The target is the bacterial UPF0235 protein HRbin37_00470.

Target sequence: MPDPAEYFITKVIVQPKSTRDEIAGYENETLRVRVTSPPQQGKANERLREVIAREFKIPKSQVKILKGEKTRIKKILIQGITEDLFKSYIAKIAK

Starting minibinder sequence: PNFIAILFELYRREARSRGLREVYELLRRYQDVEDDSAEEERLMRLIGRAMRGLSREEVAEVTRVLDEVEALRRALQ

A model of the two together, with the target as the first chain:
């Protein structure tokens, strides 16, 4: 069970209207995420949360958007993980 | 008007601890700061630090508040 007191905050760049939903990389302290949804009306935000939840194997409710709901650049809080755990997941995805 | 910032201001006013007041103040300011500015990056770091100073119960409150904020975002679209 994730510890609700554990969290990680990161910047995300979202690429909407992509062919696949995926985490595309992590560089310069920024998570790059492709989503298939159009950019409008919170659809990209919902798909972003779904992609992150799927990839990190956490409930979608644990992915919170702090800022950037109407732009491709977002700031998120991921509940239940530390920076170290986040980076270990990213290393696995990037190989 | 930035309704998300207004919601954080309401939570700041009702906050029962100095730590919670600080987190909500920072979150409120964060909503209006220019994207990709040095101030945005500074506020993100300050929010992280302020949250690390909270008790477990206080962190749980903030995450419940973030759920309410997300509900408001959906209502505004």
């Amino acid at each position: 069970m994730p510890d609700p007191a554990e969290y990680f905050i990161t910047k995300v760049i979202v690429q909407p209207k992509s062919t696949r939903d995926e985490i595309a990389g992590y560089e310069n302290e920024t998570l790059r995420v492709r989503v298939t949804s159009p950019p409008q009306q919170g659809k990209a935000n919902e798909r972003l949360r779904e992609v992150i939840a799927r990839e990190f194997k956490i409930p979608k409710s644990q992915v919170k958007i702090l800022k950037g709901e109407k732009t491709r650049i977002k700031k998120i809080l991921i509940q239940g993980i530390t920076e170290d755990l986040f980076k270990s997941y990213i290393a696995k995805i990037a190989k | 008007p930035n309704f998300i910032a207004i919601l954080f201001e309401l939570y700041r006013r009702e906050a029962r601890s100095r730590g919670l007041r600080e987190v909500y103040e920072l979150l409120r300011r964060y909503q209006d700061v220019e994207d990709d500015s040095a101030e945005e990056e500074r506020l993100m770091r300050l929010i992280g630090r302020a949250m690390r100073g909270l008790s477990r119960e206080e962190v749980a409150e903030v995450t419940r508040v973030l759920d309410e904020v997300e509900a408001l975002r959906r209502a505004l679209q």

All structures and binding effects described here come from computational prediction rather than measurement.

## Candidate 1: D36T/L66Y/E70A

With D36T/L66Y/E70A, computed binding goes down sharply. In the parent sequence, loop residue Asp36 forms a salt bridge with target Lys11. In helix 4, binder Leu66 rests against target Lys64 and Leu66, and binder Glu70 lies near the like-charged target Glu46. The candidate cannot be placed reliably on the target, so its contacts are unknown. A lost charge pair or a bulky tyrosine could contribute, but the three changes cannot be separated. The starting sequence remains the parent.

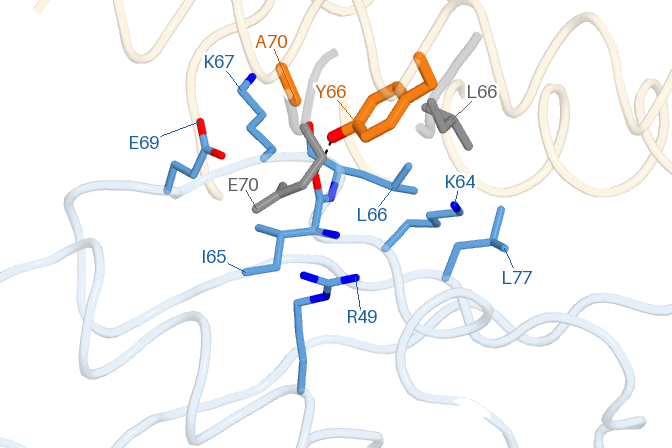
L66Y and E70A with target residues including Arg49, Lys64, Leu66 and Glu69; in the close-ups, old side chains are gray, new ones orange and target residues blue. These views use one predicted model apiece and draw its polar contacts as dashes; the description keeps to bonds found in a majority of the models.

## Candidate 2: Y30Q/E34K/M44E

Y30Q/E34K/M44E leaves computed binding about level. Binder Tyr30, in helix 2, lies against target Lys67 and Lys75; glutamine keeps only Lys67, adding a backbone hydrogen bond to it. Loop position 34 merely grazes that lysine before and after. In helix 3, Glu44 retains methionine's packing on target Ile9 and Lys75 and adds a salt bridge to the latter. Elsewhere, binder Arg73 loses its salt bridge with target Glu69. Gains and losses may cancel, and the changes are not kept.

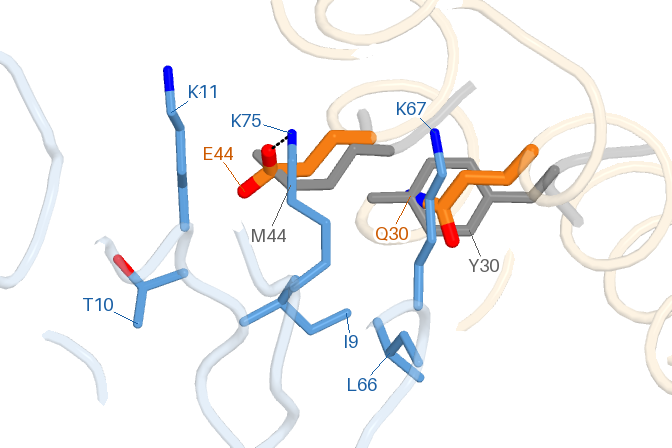
M44E and Y30Q with target Ile9, Thr10, Lys11, Leu66, Lys67 and Lys75.

## Candidate 3: D67L

The D67L candidate is less likely to bind, by the model. Binder Asp67, in helix 4, pairs with target Lys64, a salt bridge that leucine cannot form. No dependable binding geometry emerges, but the result suggests that this lysine is better served by an acid than by a hydrophobic neighbor. Asp67 stays.

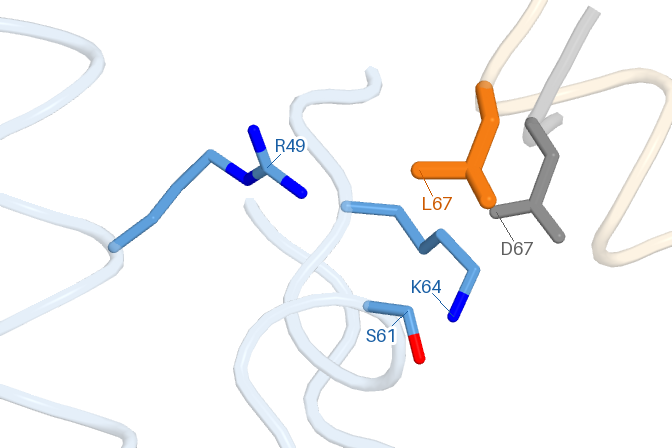
D67L with target Arg49, Ser61 and Lys64.

## Candidate 4: R56H

R56H makes little difference to predicted affinity. Binder Arg56, in helix 4, forms a salt bridge with target Asp3 and leans on Ala5. Histidine keeps the Ala5 contact without the charge pair, which suggests that the salt bridge is dispensable in this setting. The parent sequence is retained.

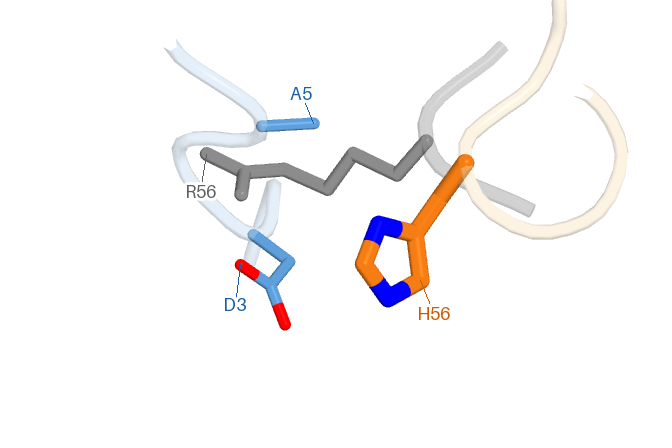
R56H with target Asp3 and Ala5.

## Candidate 5: E70A

On its own, E70A is expected to reduce affinity. Binder Glu70, in helix 4, sits close to target Glu46, so alanine might have relieved a repulsion. Instead, the model finds no convincing placement for the candidate. The parent's contacts do not explain the loss, and glutamate is kept.

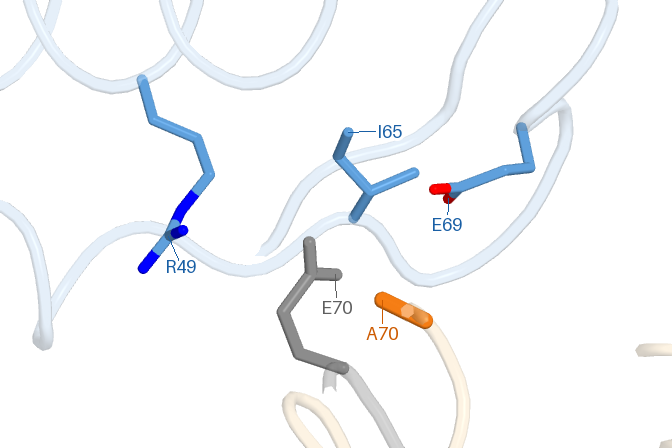
E70A with target Arg49, Ile65 and Glu69.

## Candidate 6: Y30R

Y30R is predicted to diminish binding greatly. The ring of binder Tyr30 packs against target Lys67 and Lys75, and arginine would bring a positive charge to these two positive side chains. The candidate's position on the target is uncertain, so repulsion is an inference, though it fits the tolerance of neutral glutamine in candidate 2. The change is dropped.

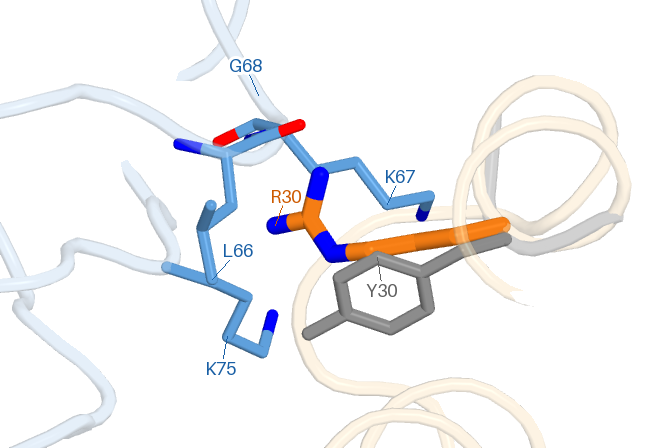
Y30R, laid onto the parent's pose, with target Leu66, Lys67, Gly68 and Lys75.

## Candidate 7: D35L

Computed binding holds roughly steady with D35L. Binder Asp35, in the loop after helix 2, forms a salt bridge with target Lys67, which leucine only brushes. The salt bridge from binder Asp36 to target Lys11 also disappears, while binder Tyr30 gains packing on target Leu66 and a backbone hydrogen bond to Lys67. These new contacts may offset the losses. The parent sequence stands.

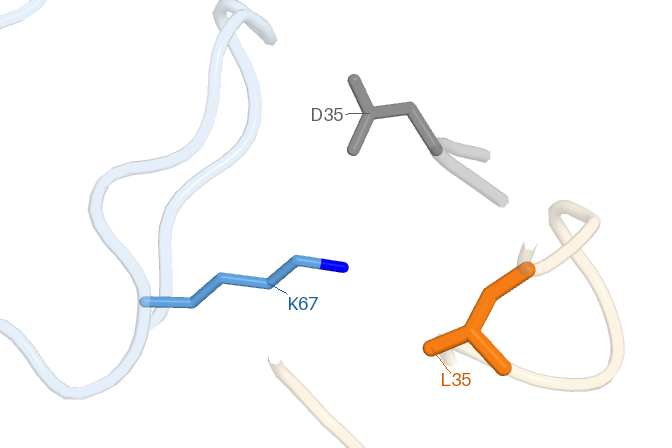
D35L with target Lys67, the parent binder laid onto the new pose.

## Candidate 8: A60E

The A60E candidate is predicted to bind more tightly. Binder Ala60, in helix 4, has no consistent contact with the target, and glutamate reaches just far enough to graze target Pro4. Binder Gln77 meanwhile loses a hydrogen bond to the backbone of target Gly42. So faint a new contact does not account for the gain. A60E is carried into the parent sequence.

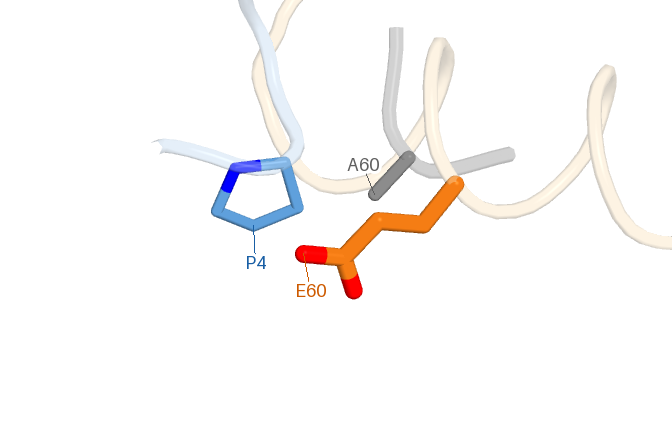
A60E with target Pro4.

## Candidate 9: R56Q

R56Q makes the binder much less likely to bind, by the model, and leaves its placement unresolved. Glutamine cannot reproduce the salt bridge from binder Arg56 to target Asp3. However, histidine gave up that pair without penalty in the earlier parent, so charge alone is an insufficient explanation. Packing against target Ala5, which arginine and histidine both provide, may matter. Arg56 is retained.

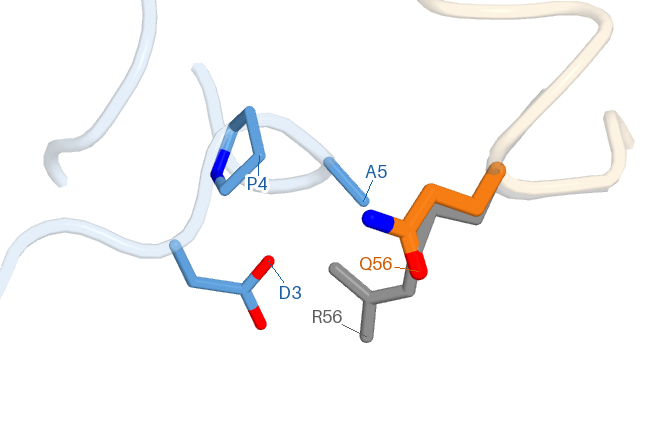
R56Q, laid onto the parent's pose, with target Asp3, Pro4 and Ala5.

## Candidate 10: N2F/R56Y/L66A

Together, N2F/R56Y/L66A are expected to reduce affinity substantially. Binder Asn2, near the N-terminus, has no regular target partner. Tyrosine replaces the arginine facing target Asp3 and Ala5, and alanine removes most of the side chain that meets target Lys64 and Leu66. Either interface change could be responsible, but with no reliable model of the complex and three changes at once, the cause remains open. None is adopted.

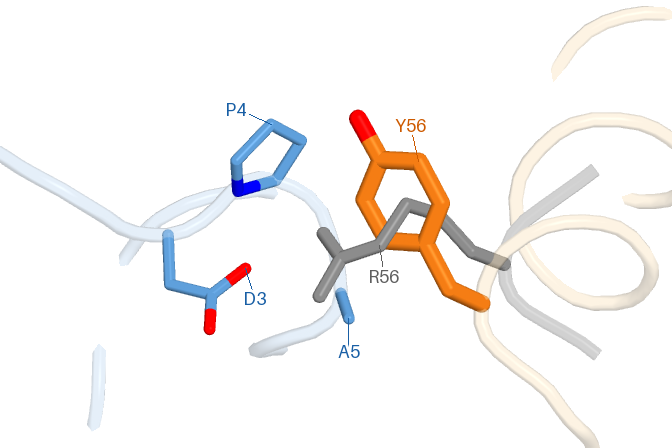
R56Y with target Asp3, Pro4 and Ala5.

## Candidate 11: G48N

G48N is predicted to boost binding greatly. Position 48, in binder helix 3, makes only glancing contact with target Tyr7 and Ile9 as either glycine or asparagine. Elsewhere, binder Glu60 settles against target Pro4 and binder Leu66 reaches target Leu77, while binder Met44 and Met51 lose touch with target Thr10 and Leu77, respectively. These exchanges do not readily explain the size of the gain. Replacing a flexible glycine may steady the helix or adjust how it sits. G48N joins the parent sequence.

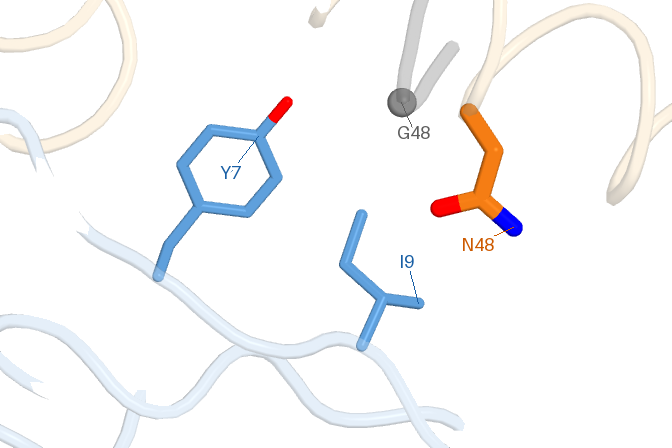
G48N with target Tyr7 and Ile9.

## Candidate 12: R28G/M44F/R73A

Computed binding goes down with R28G/M44F/R73A. Position 28, in binder helix 2, has no lasting target contact in either form. Phe44 keeps methionine's contacts with target Ile9 and Lys75 and adds Thr10. In helix 4, Ala73 gives up arginine's packing on target Ile65 and its hydrogen bonds to the backbone of target Ile65 and Leu66. That loss is a plausible cause, as is a helix loosened by glycine, but neither is tested alone. The parent sequence is unchanged.

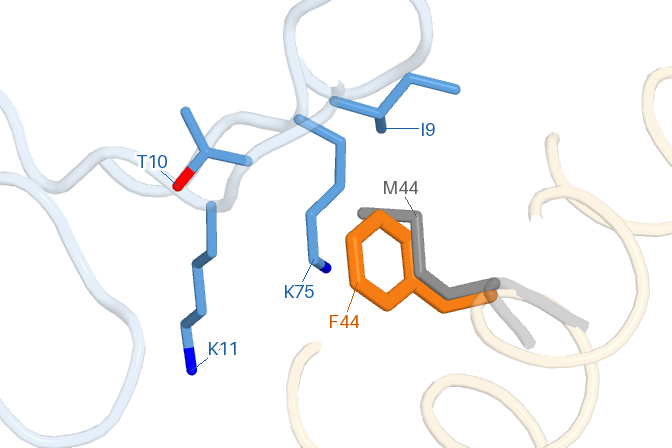
M44F with target Ile9, Thr10, Lys11 and Lys75.

## Candidate 13: D36E/E40D/V59H

The D36E/E40D/V59H candidate is predicted to bind about as well as the parent sequence. Binder Glu36 preserves the salt bridge to target Lys11 and also reaches Ile73. Asp40, in helix 3, still pairs with target Lys67 and Lys75, and His59, in helix 4, covers target Ala5 and Tyr7 as valine does. Binder Arg56 loses its contacts with target Asp3 and Ala5. Each changed position keeps its role, which may explain the even result. The changes are set aside.

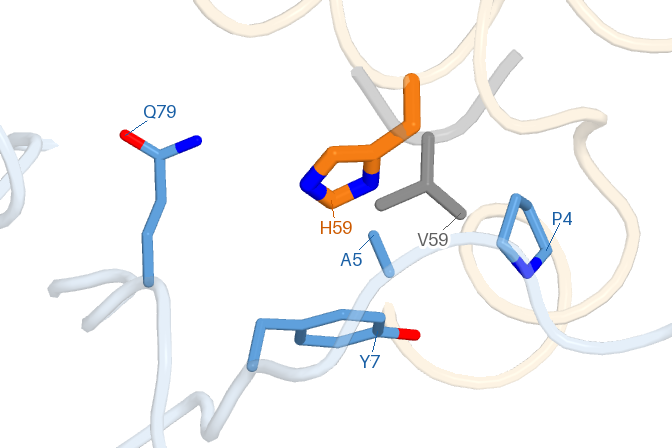
V59H with target Pro4, Ala5, Tyr7 and Gln79.

## Candidate 14: M44F/N48Q/L66I

M44F/N48Q/L66I is expected to enhance affinity. Binder Phe44 extends methionine's contacts with target Ile9 and Lys75 to Thr10 and Lys11, and the longer Gln48 packs on Ile9, which asparagine only skims. Binder Ile66 keeps target Lys64 and Leu66 but loses Leu77. In the binder loop, Asp36 switches its salt bridge from target Lys11 to Lys75. Fuller coverage of the target strand around Ile9 is a reasonable explanation, although no single change can be credited. All three enter the parent sequence.

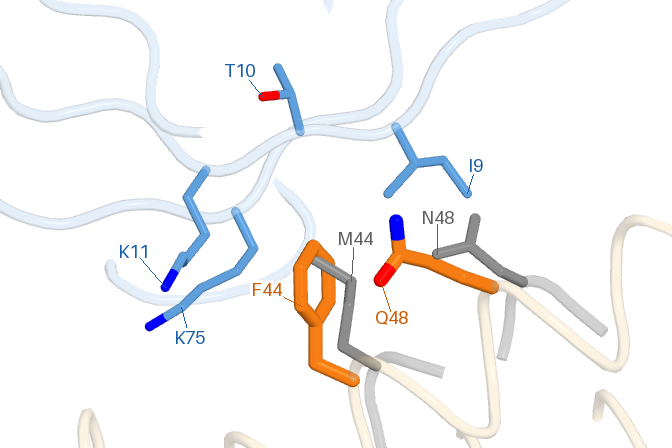
M44F and N48Q with target Ile9, Thr10, Lys11 and Lys75.

## Candidate 15: D35E

D35E has no appreciable effect on computed binding. Binder Asp35 pairs with target Lys67 and touches Thr71; the longer glutamate rests on both but loses the salt bridge. Binder Tyr30 and Val33 gain contacts with Lys67. As with leucine at position 35, neighboring residues appear to make up the difference. Aspartate remains.

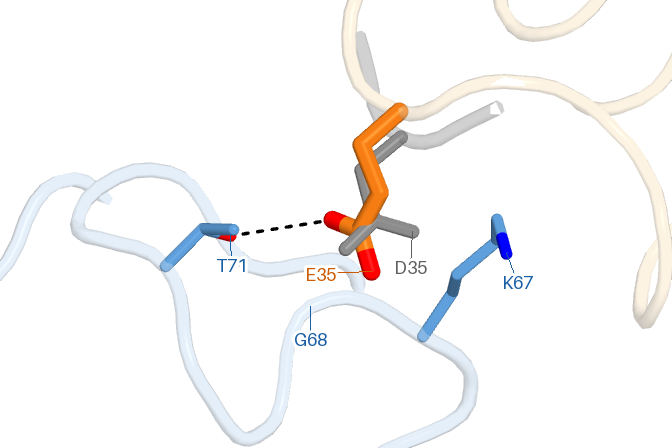
D35E with target Lys67, Gly68 and Thr71.

## Candidate 16: F44E

With F44E, the binder is predicted to bind far more weakly. Glu44 keeps contact with target Lys75 and forms a salt bridge to it, but abandons Ile9, Thr10 and Lys11. The new charge pair apparently cannot replace the ring's broad packing. Glutamate was tolerated in candidate 2, but there it replaced methionine, came with other changes and still reached target Ile9. Phe44 is kept.

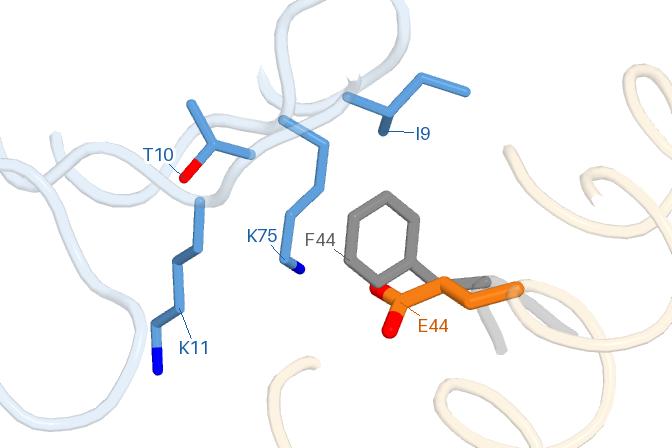
F44E with target Ile9, Thr10, Lys11 and Lys75.

## Candidate 17: E70D

E70D is predicted to diminish binding. In the current parent sequence, binder Glu70 forms a salt bridge with target Arg49, packs on Lys64 and hydrogen-bonds to the backbone of Ile65. The shorter aspartate retains only the salt bridge and lies near the like-charged target Glu69. Taken with the alanine result, this suggests that the position needs glutamate's reach, with charge alone insufficient. The change is not adopted.

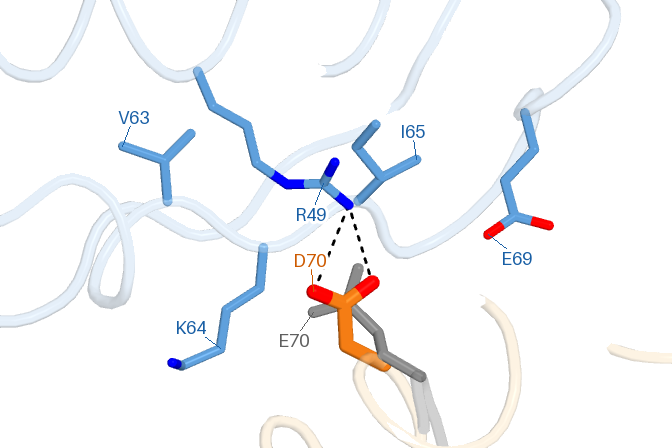
E70D with target Arg49, Val63, Lys64, Ile65 and Glu69.

## Candidate 18: G19R

Predicted affinity is essentially unmoved by G19R. Position 19, in binder helix 2, makes no sustained target contact as glycine or arginine, so the added charge presumably has nothing to engage. The parent sequence is retained.

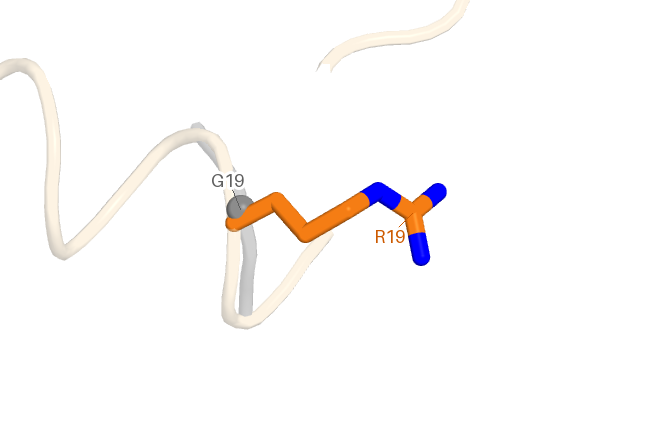
G19R, with no target residue close enough to be drawn.

## What the predictions favor

The best design is candidate 14, which carries M44F/G48Q/A60E/L66I relative to the start. It is predicted to bind far more tightly than the starting sequence, with a confidently modelled interface.

Final sequence: PNFIAILFELYRREARSRGLREVYELLRRYQDVEDDSAEEERLFRLIQRAMRGLSREEVEEVTRVIDEVEALRRALQ

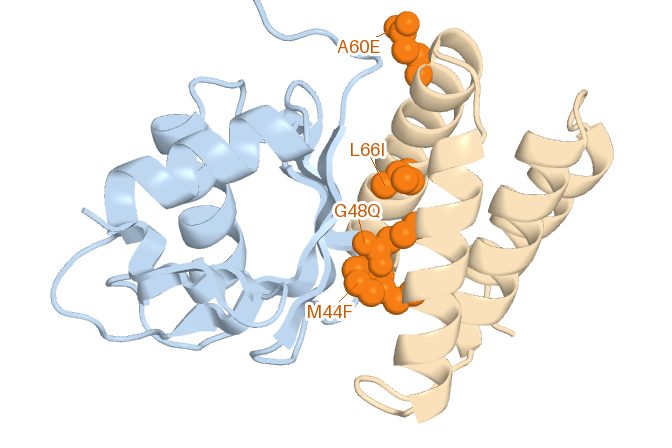
The final complex, with the target in pale blue, the binder in pale orange and the side chains that differ from the start as orange spheres.

On binder helix 3, the predictions favor broad packing over the target strand from Tyr7 to Lys11. Phenylalanine at 44 does much better than glutamate, and position 48 benefits from a neutral amide in place of glycine. Binder Met51 and Arg52 complete this patch with backbone hydrogen bonds to target Tyr7.

On helix 4, the favored arrangement has aspartate at 67 for target Lys64 and glutamate at 70 for target Arg49 and the Ile65 backbone. A medium-sized aliphatic residue at 66 and arginine at 73 are also worth keeping, although both were varied only alongside other changes. Facing the target's N-terminal loop, arginine or histidine suits position 56, and glutamate is preferred to alanine at 60.

Around target Lys67 and Lys75, the favored binder surface combines an uncharged residue at 30 with acids at 35, 36 and 40, of which 35 is forgiving. The single changes to avoid, by the model, are arginine at 30, glutamate in place of Phe44, glutamine at 56, leucine at 67 and a shorter side chain at 70.